Biochemist: An exposed tyrosine sits beside an arginine-rich strand on our target, an AIG1-type G domain-containing protein from Cyprinidae.

The target sequence is: MFSTVSNLRIVLLGKSVSENSDVGNFILGRAAFDDKAPPDVVERVRGRVKDRHVMLINSPQLLQTNISDHQLTQTARESVYLSDPGPHVIVLVLNPNQCSTEDEERVKKVLGAEQGFQHTMVLTTQESNETNDILQKIIQKCFNRHFSLQRSSSPDDLLQTFEDIVQTNAGRHLVCTEGSQYFTTNQQARTRCECDTTVCDVSCDK

The 77-residue minibinder starts as: NMEEMMKRMMGRRPYYPYRYYRLSKQLNRVEERLEELYDRQRERGRDREEDREIERLLYRKRQLRALMRQALREIDA

This is the structural model for those sequences.
């Protein structure tokens, strides 16, 4: 059964403007993203997919490992702000022929702990002749959620994966830490607002 | 003060600079209008005047996004 979420927010993270644009256009069924856009531009496009309203946030530079810390912070913060109050789905757009330990470290930095990965899947843009161990580790962290763009003639399986992620998370979006630069959550702040009087009288006012 | 007013208006949303928030609201309106036009064209086919409005809206969206990026850079300064 598909979720009744009124506006499904999907974030595409990647390394390549052209590959991310191809993925976004594949999802929306139209040429919504320009494959010659500047790589440091995060773009947001609204669309309709099988009568579900979607908001697609495209961040084609965020997984690049050769950008400055300042550029990383800026593009990550913009991606978080444009997906406010938080994404339902995060798609890691990866090329298996270019996936290394540096990519794994970047993914971990951007998504943080397990909560980020609970909303995340891997989409591979090309076939690989050899198994990539790093890619497989990332896929495993995403609960084996994987879609191969080149093996598919239709977005149906990809859209079903989106629905499965939404259903597994009970329709909730990822809750990002207030003011966060990355797709990370602070469960402690939420717990403090639900303070139990037997545990903590001083730290909870209401 | 402006910060307290933004908290009341935004509720539990992440805090944004007031300028970014105002631009975000304008962006939402542009995107909603674009979505309406694309939906109408999907049902009824393309229309020359709607294509021109879409072009103007895409230009306005580009302007708003540039201003929003500038506002984010000012947060880091």
């Amino acid at each position: 059964m598909f979720s009744t979420v009124s506006n499904l927010r999907i974030v595409l993270l990647g390394k390549s403007v052209s590959e991310n644009s191809d993925v976004g256009n594949f999802i929306l069924g139209r040429a919504a993203f320009d494959d010659k856009a500047p790589p440091d531009v995060v773009e947001r496009v609204r669309g309709r997919v099988k009568d579900r309203h979607v908001m697609l946030i495209n961040s084609p530079q965020l997984l690049q490992t050769n950008i400055s810390d300042h550029q990383l912070t800026q593009t990550a913060r913009e991606s978080v702000y444009l997906s406010d109050p938080g994404p339902h789905v995060i798609v890691l757009v990866l090329n298996p022929n270019q996936c290394s330990t540096e990519d794994e470290e970047r993914v971990k930095k951007v998504l943080g702990a397990e909560q980020g990965f609970q909303h995340t899947m891997v989409l591979t843009t090309q076939e690989s002749n050899e198994t990539n161990d790093i890619l497989q580790k990332i896929i495993q962290k995403c609960f084996n959620r994987h879609f191969s763009l080149q093996r598919s003639s239709s977005p149906d399986d990809l859209l079903q994966t989106f629905e499965d992620i939404v259903q597994t998370n009970a329709g909730r979006h990822l809750v990002c830490t207030e003011g966060s630069q990355y797709f990370t959550t602070n469960q402690q702040a939420r717990t403090r607002c639900e303070c139990d009087t037997t545990v903590c009288d001083v730290s909870c006012d209401k | 003060n402006m910060e307290e007013m933004m908290k009341r208006m935004m509720g539990r949303r992440p805090y944004y600079p007031y300028r970014y928030y105002r631009l975000s609201k304008q962006l939402n309106r542009v995107e909603e209008r674009l979505e309406e036009l694309y939906d109408r064209q999907r049902e009824r086919g393309r229309d020359r005047e709607e294509d021109r409005e879409i072009e103007r809206l895409l230009y306005r969206k580009r302007q708003l996004r540039a201003l929003m990026r500038q506002a984010l850079r000012e947060i880091d300064a």

Structural biologist: All the structures and binding effects here are computed predictions, not laboratory measurements. Edits are always in the binder, and each variant is compared with the parent sequence, meaning the best design so far.

Biochemist: Assume we change Tyr21 to Phe in helix 2, where it has no steady target contact. Is binding predicted to drop?

Structural biologist: No, it's predicted to stay level. Phe21 finds no steady partner either, so the hydroxyl seems dispensable. The backbone of binder Tyr15 gains a hydrogen bond to target Tyr81, but the parent sequence stays.

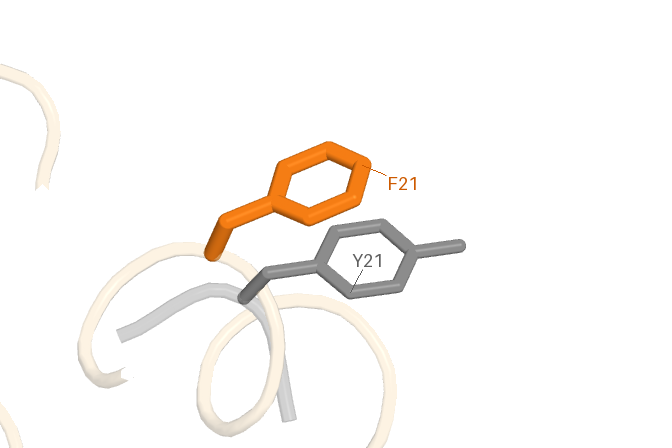
Tyr21 to Phe, with the old side chain gray and the new orange; target residues, otherwise blue, are too distant to appear. Dashes in these pictures mark polar contacts in a single prediction; the description keeps to bonds found in a majority of the models.

Biochemist: Tyr20 in helix 2 rests against target Tyr81, and Asp76 in helix 3 forms a salt bridge with target Arg77. What do Tyr20 to Glu and Asp76 to Arg do to affinity?

Structural biologist: They lower predicted affinity sharply, leaving no reliable docked arrangement. Losing an aromatic contact could be responsible, as could facing an arginine with another positive charge.

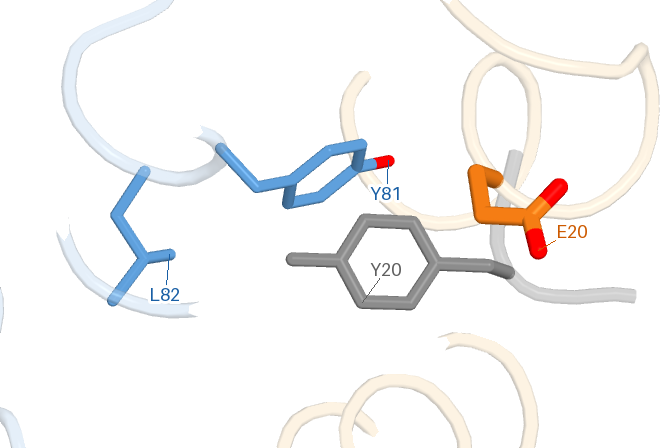
Tyr20 to Glu, with target Tyr81 and Leu82.

Biochemist: Does Tyr20 to Trp alone, at that same contact with target Tyr81, make the association less stable?

Structural biologist: No, the modelled association becomes more stable. The binder shifts, and Trp20 reaches both Tyr81 and Leu82 on the target. The larger ring probably covers this hydrophobic patch better. The edit is carried forward.

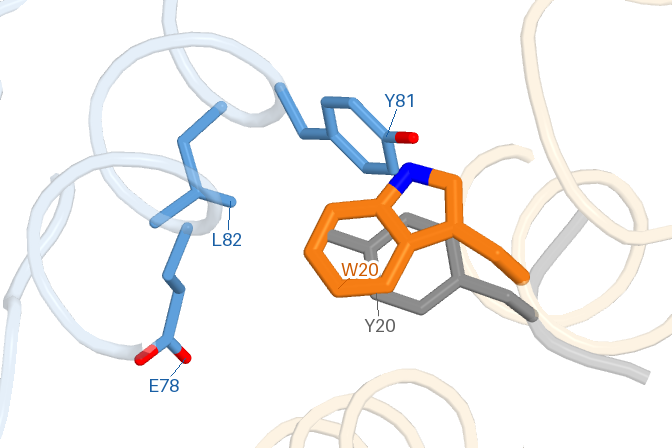
Tyr20 to Trp, with target Glu78, Tyr81 and Leu82.

Biochemist: Loop residue Tyr16 touches target Tyr81, and Glu32 in helix 2 pairs with target Arg46. With Tyr16 to Phe and Glu32 to Gln, is binding predicted to drop?

Structural biologist: No, it's expected to hold, and neither edit is kept. Phe16 contacts target Tyr81 and Asp84, while Gln32 still lies against target Arg46, suggesting that this salt bridge isn't essential.

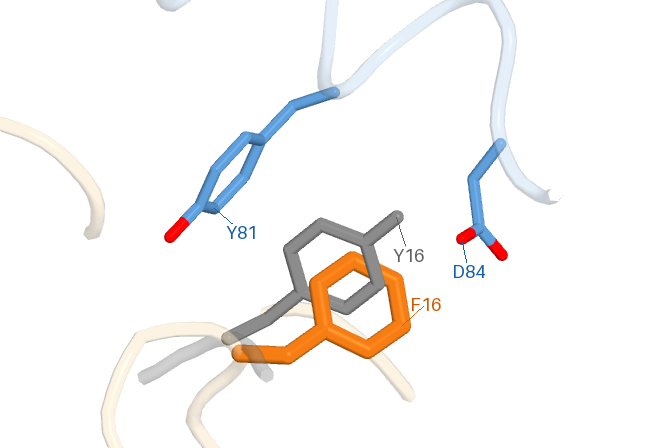
Tyr16 to Phe, with target Tyr81 and Asp84.

Biochemist: Trp20 covers target Tyr81 and Leu82, and Lys61 in helix 3 hydrogen-bonds to the backbone of target Arg44. Tell me what Trp20 to Tyr with Lys61 to Arg does to affinity.

Structural biologist: It lowers predicted affinity. The binder moves, Arg61 forms a salt bridge with target Glu43, and binder Leu72 meets target Arg77. Tyr20 no longer reaches target Leu82, which fits tryptophan's earlier advantage, though Arg61 may contribute to the loss.

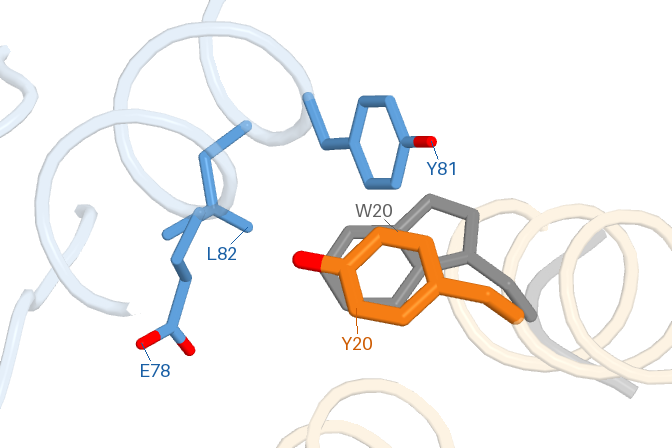
Trp20 to Tyr, with target Glu78, Tyr81 and Leu82.

Biochemist: In helix 2, Glu31 forms salt bridges with target Arg44 and Arg46, and Tyr38 leans on target Arg30. Do Glu31 to Gln and Tyr38 to Glu destabilize the association?

Structural biologist: Yes, it's predicted to be far less stable, with no trustworthy placement of the binder. Neutralizing the acid that holds those arginines is a plausible cause, but the tyrosine ring disappears at the same time.

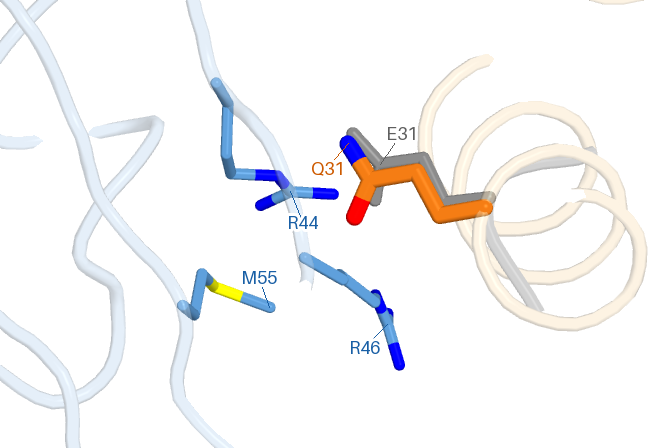
Glu31 to Gln, laid onto the parent sequence's pose, with target Arg44, Arg46 and Met55.

Biochemist: Also in helix 2, Glu35 hydrogen-bonds to target His53, and Asp39 pairs with target Arg48. Assume Glu35 to Asp and Asp39 to Gln. Is binding predicted to drop?

Structural biologist: No, it's predicted to rise, and both edits join the parent sequence. Asp35 takes over the salt bridge to target Arg48, Gln39 rests against that arginine, and binder Ile75 gains contact with target Tyr81. Position 35 may present the charge better, although neither edit is tested alone.

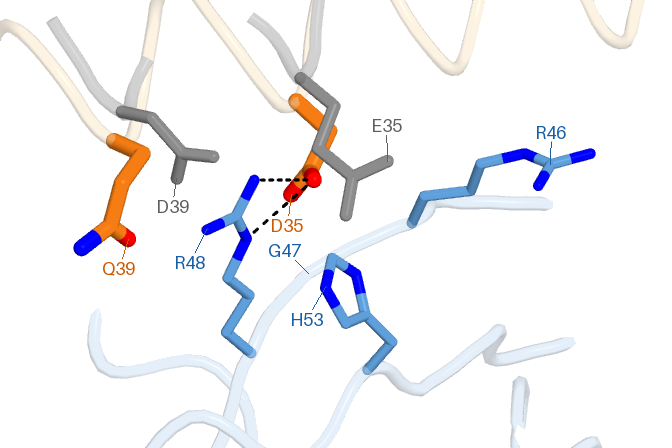
Glu35 to Asp and Asp39 to Gln, with target Arg46, Gly47, Arg48 and His53.

Biochemist: In helix 3, Arg65 hydrogen-bonds to the target's Val42 backbone, pairs with its Glu78 and touches its Leu82. Ile75 meets target Tyr81. What do Arg65 to Met and Ile75 to Leu do to affinity?

Structural biologist: They lower computed affinity. Met65 retains only target Leu82, and Leu75 just grazes target Arg77 and Tyr81. As the binder shifts, Trp20 loses target Leu82 and Asn28 loses its hydrogen bond to target Arg46. New contacts, from binder Tyr16 to target Asp84 and binder Arg73 to target Gln74, apparently don't compensate.

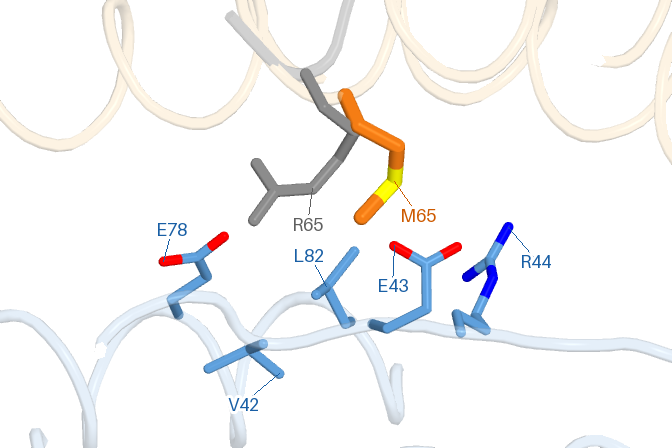
Arg65 to Met, with target Val42, Glu78 and Leu82.

Biochemist: Glu31 holds target Arg44 and Arg46, while Gln39 lies against target Arg48. Do Glu31 to Tyr and Gln39 to Trp make the association less stable?

Structural biologist: Yes, much less stable in the prediction, and no convincing complex emerges. Tyrosine cannot replace the acid's charge, and either bulky ring might crowd the target strand.

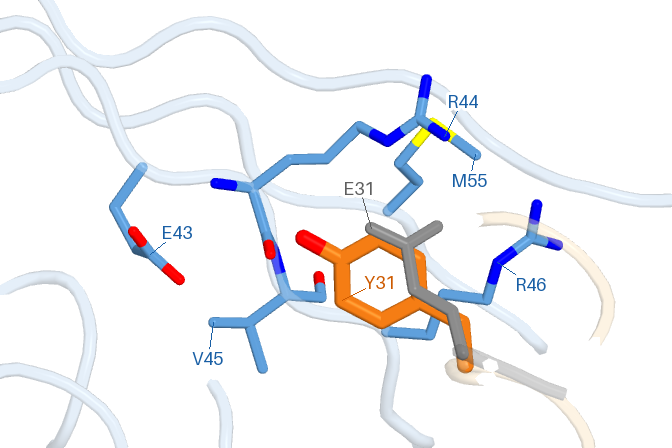
Glu31 to Tyr, laid onto the parent sequence's pose, with target Arg44, Val45 and Arg46.

Biochemist: Suppose we change Glu31 to Asp, at those same arginines, and Lys61 to Asp, at the backbone of target Arg44. Is binding predicted to drop?

Structural biologist: Yes, it's predicted to drop steeply, and the binder's position becomes uncertain. Asp31 keeps the charge but may be too short. Asp61 cannot donate lysine's hydrogen bond and may repel target Glu43.

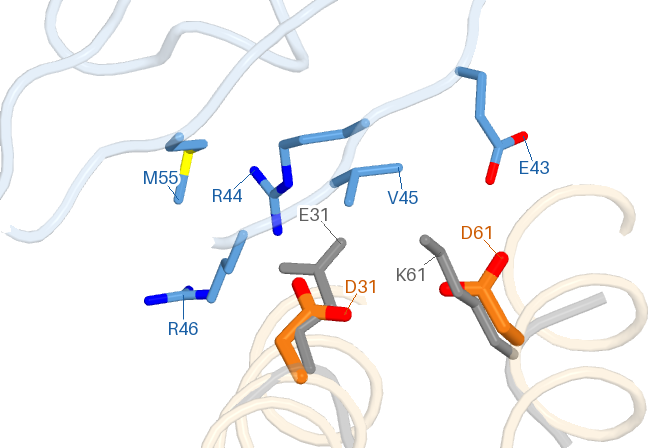
Glu31 to Asp and Lys61 to Asp, laid onto the parent sequence's pose, with target Glu43, Arg44 and Arg46.

Biochemist: Lys61 makes that backbone bond, and Met68, also in helix 3, brushes target Leu82. Tell me what Lys61 to Phe with Met68 to Ile does to affinity.

Structural biologist: It greatly lowers predicted affinity, with no dependable binding geometry. A phenyl ring probably suits the polar strand edge poorly, though the branched isoleucine could also disturb helix packing.

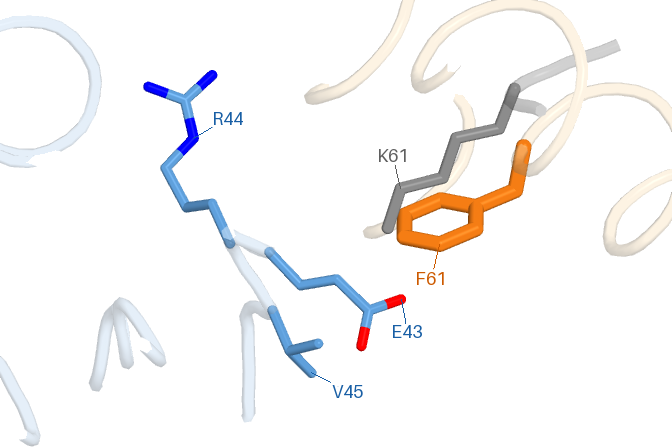
Lys61 to Phe, with target Glu43, Arg44 and Val45.

Biochemist: Ser24 and Arg29 in helix 2 lack steady target contacts. Do Ser24 to Asn and Arg29 to Pro make the association less stable?

Structural biologist: No, it's predicted to become more stable, and both edits are kept. The binder shifts, Asn24 hydrogen-bonds to target Arg44, and Ile75 leaves target Tyr81. Asparagine's longer reach may explain the gain. Pro29 has no steady partner, and proline usually strains a helix, so its role is unclear.

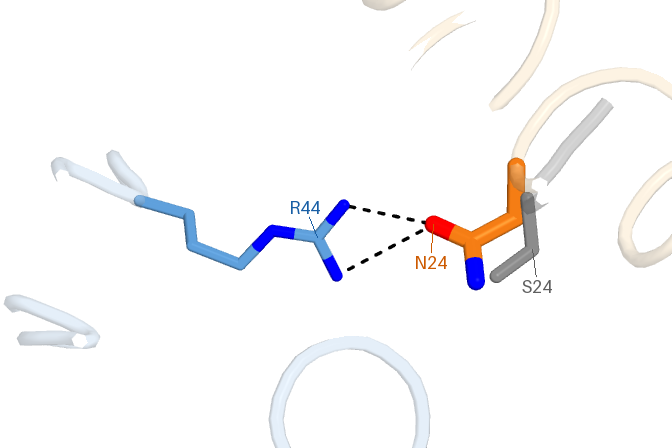
Ser24 to Asn, with target Arg44.

Biochemist: Tyr21 still lacks a steady partner, and Arg65 still engages target Val42, Glu78 and Leu82. Assume Tyr21 to Phe and Arg65 to Met. Is binding predicted to drop?

Structural biologist: No, it's predicted to stay level, so the parent sequence stands. Met65 keeps only target Leu82, but Phe21 meets target Tyr81 and binder Lys61 pairs with target Glu43. These gains may offset the loss, or Arg65 may matter less than its contacts suggest.

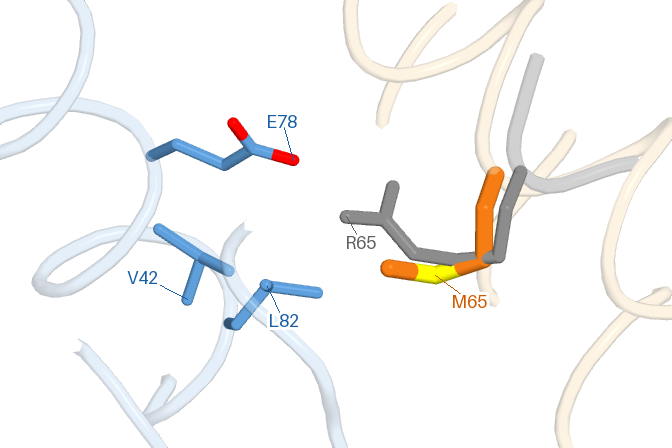
Arg65 to Met, with target Val42, Glu78 and Leu82.

Biochemist: Arg42 in helix 2 hydrogen-bonds to the backbone of target Leu28. What does Arg42 to Met do to affinity, alongside Tyr21 to Phe at that unengaged position?

Structural biologist: The pair leaves predicted affinity about unchanged and isn't adopted. The binder shifts, and Met42 only skims target Leu28, Gly29 and Arg30. Phe21 contacts target Tyr81 and Asp84, and binder Lys61 pairs with target Glu43, perhaps balancing the lost bond.

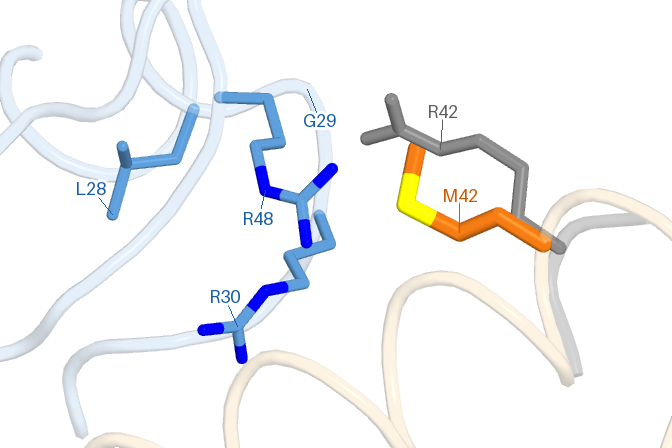
Arg42 to Met, with target Leu28, Gly29, Arg30 and Arg48.

Biochemist: Lys7 in helix 1 has no steady target contact. Does Lys7 to Ala, with Arg42 to Met at that same backbone bond, destabilize the association?

Structural biologist: No, computed stability is about the same, and the parent sequence remains. Met42 settles against target Arg30, and binder Tyr15 touches target Glu178. Again, the hydrogen bond from binder Arg42 looks replaceable.

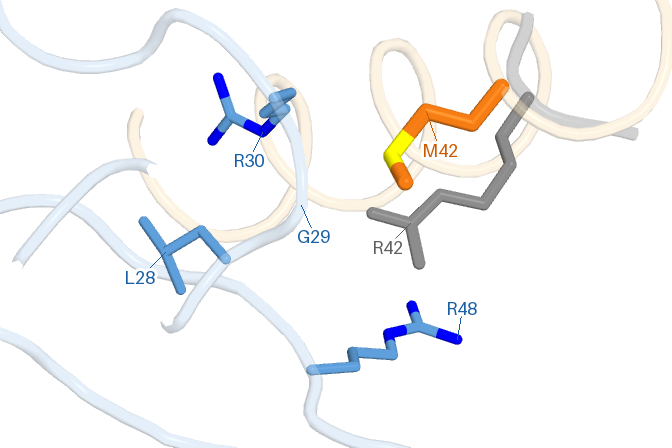
Arg42 to Met, beside target Leu28, Gly29, Arg30 and Arg48.

Biochemist: Which design comes out best overall?

Structural biologist: The one carrying Tyr20 to Trp, Ser24 to Asn, Arg29 to Pro, Glu35 to Asp and Asp39 to Gln. It is predicted to bind far better than the starting design, with a confidently modelled interface.

Its sequence is: NMEEMMKRMMGRRPYYPYRWYRLNKQLNPVEERLDELYQRQRERGRDREEDREIERLLYRKRQLRALMRQALREIDA

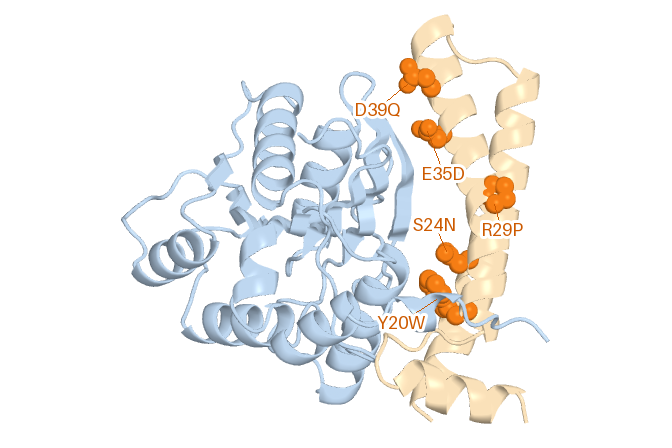
The whole final complex, with the target pale blue, the binder pale orange and side chains that differ from the start as orange spheres.

Biochemist: So what does this target want from a binder?

Structural biologist: The predictions favor a large aromatic at binder position 20, covering target Tyr81 and Leu82. Tryptophan there is the only gain traced to a single edit. Along target Arg44, Arg46 and Arg48, they favor acids and amides on helix 2: Asn24, Asn28, Glu31, and Asp35 together with Gln39. On helix 3, they favor keeping Lys61 against the target strand's backbone. Binder Tyr38, Leu72 and Asp76 add packing and a salt bridge, though their separate contributions are unknown. Binder positions 16, 21, 32 and 42 tolerate the replacements tried, while methionine at 65 fares differently depending on context.

The predictions argue against replacing Glu31, putting an acid or aromatic at 61, or combining an acid at 20 with a positive charge at 76. Each warning comes from paired edits, so no single residue is established as the cause.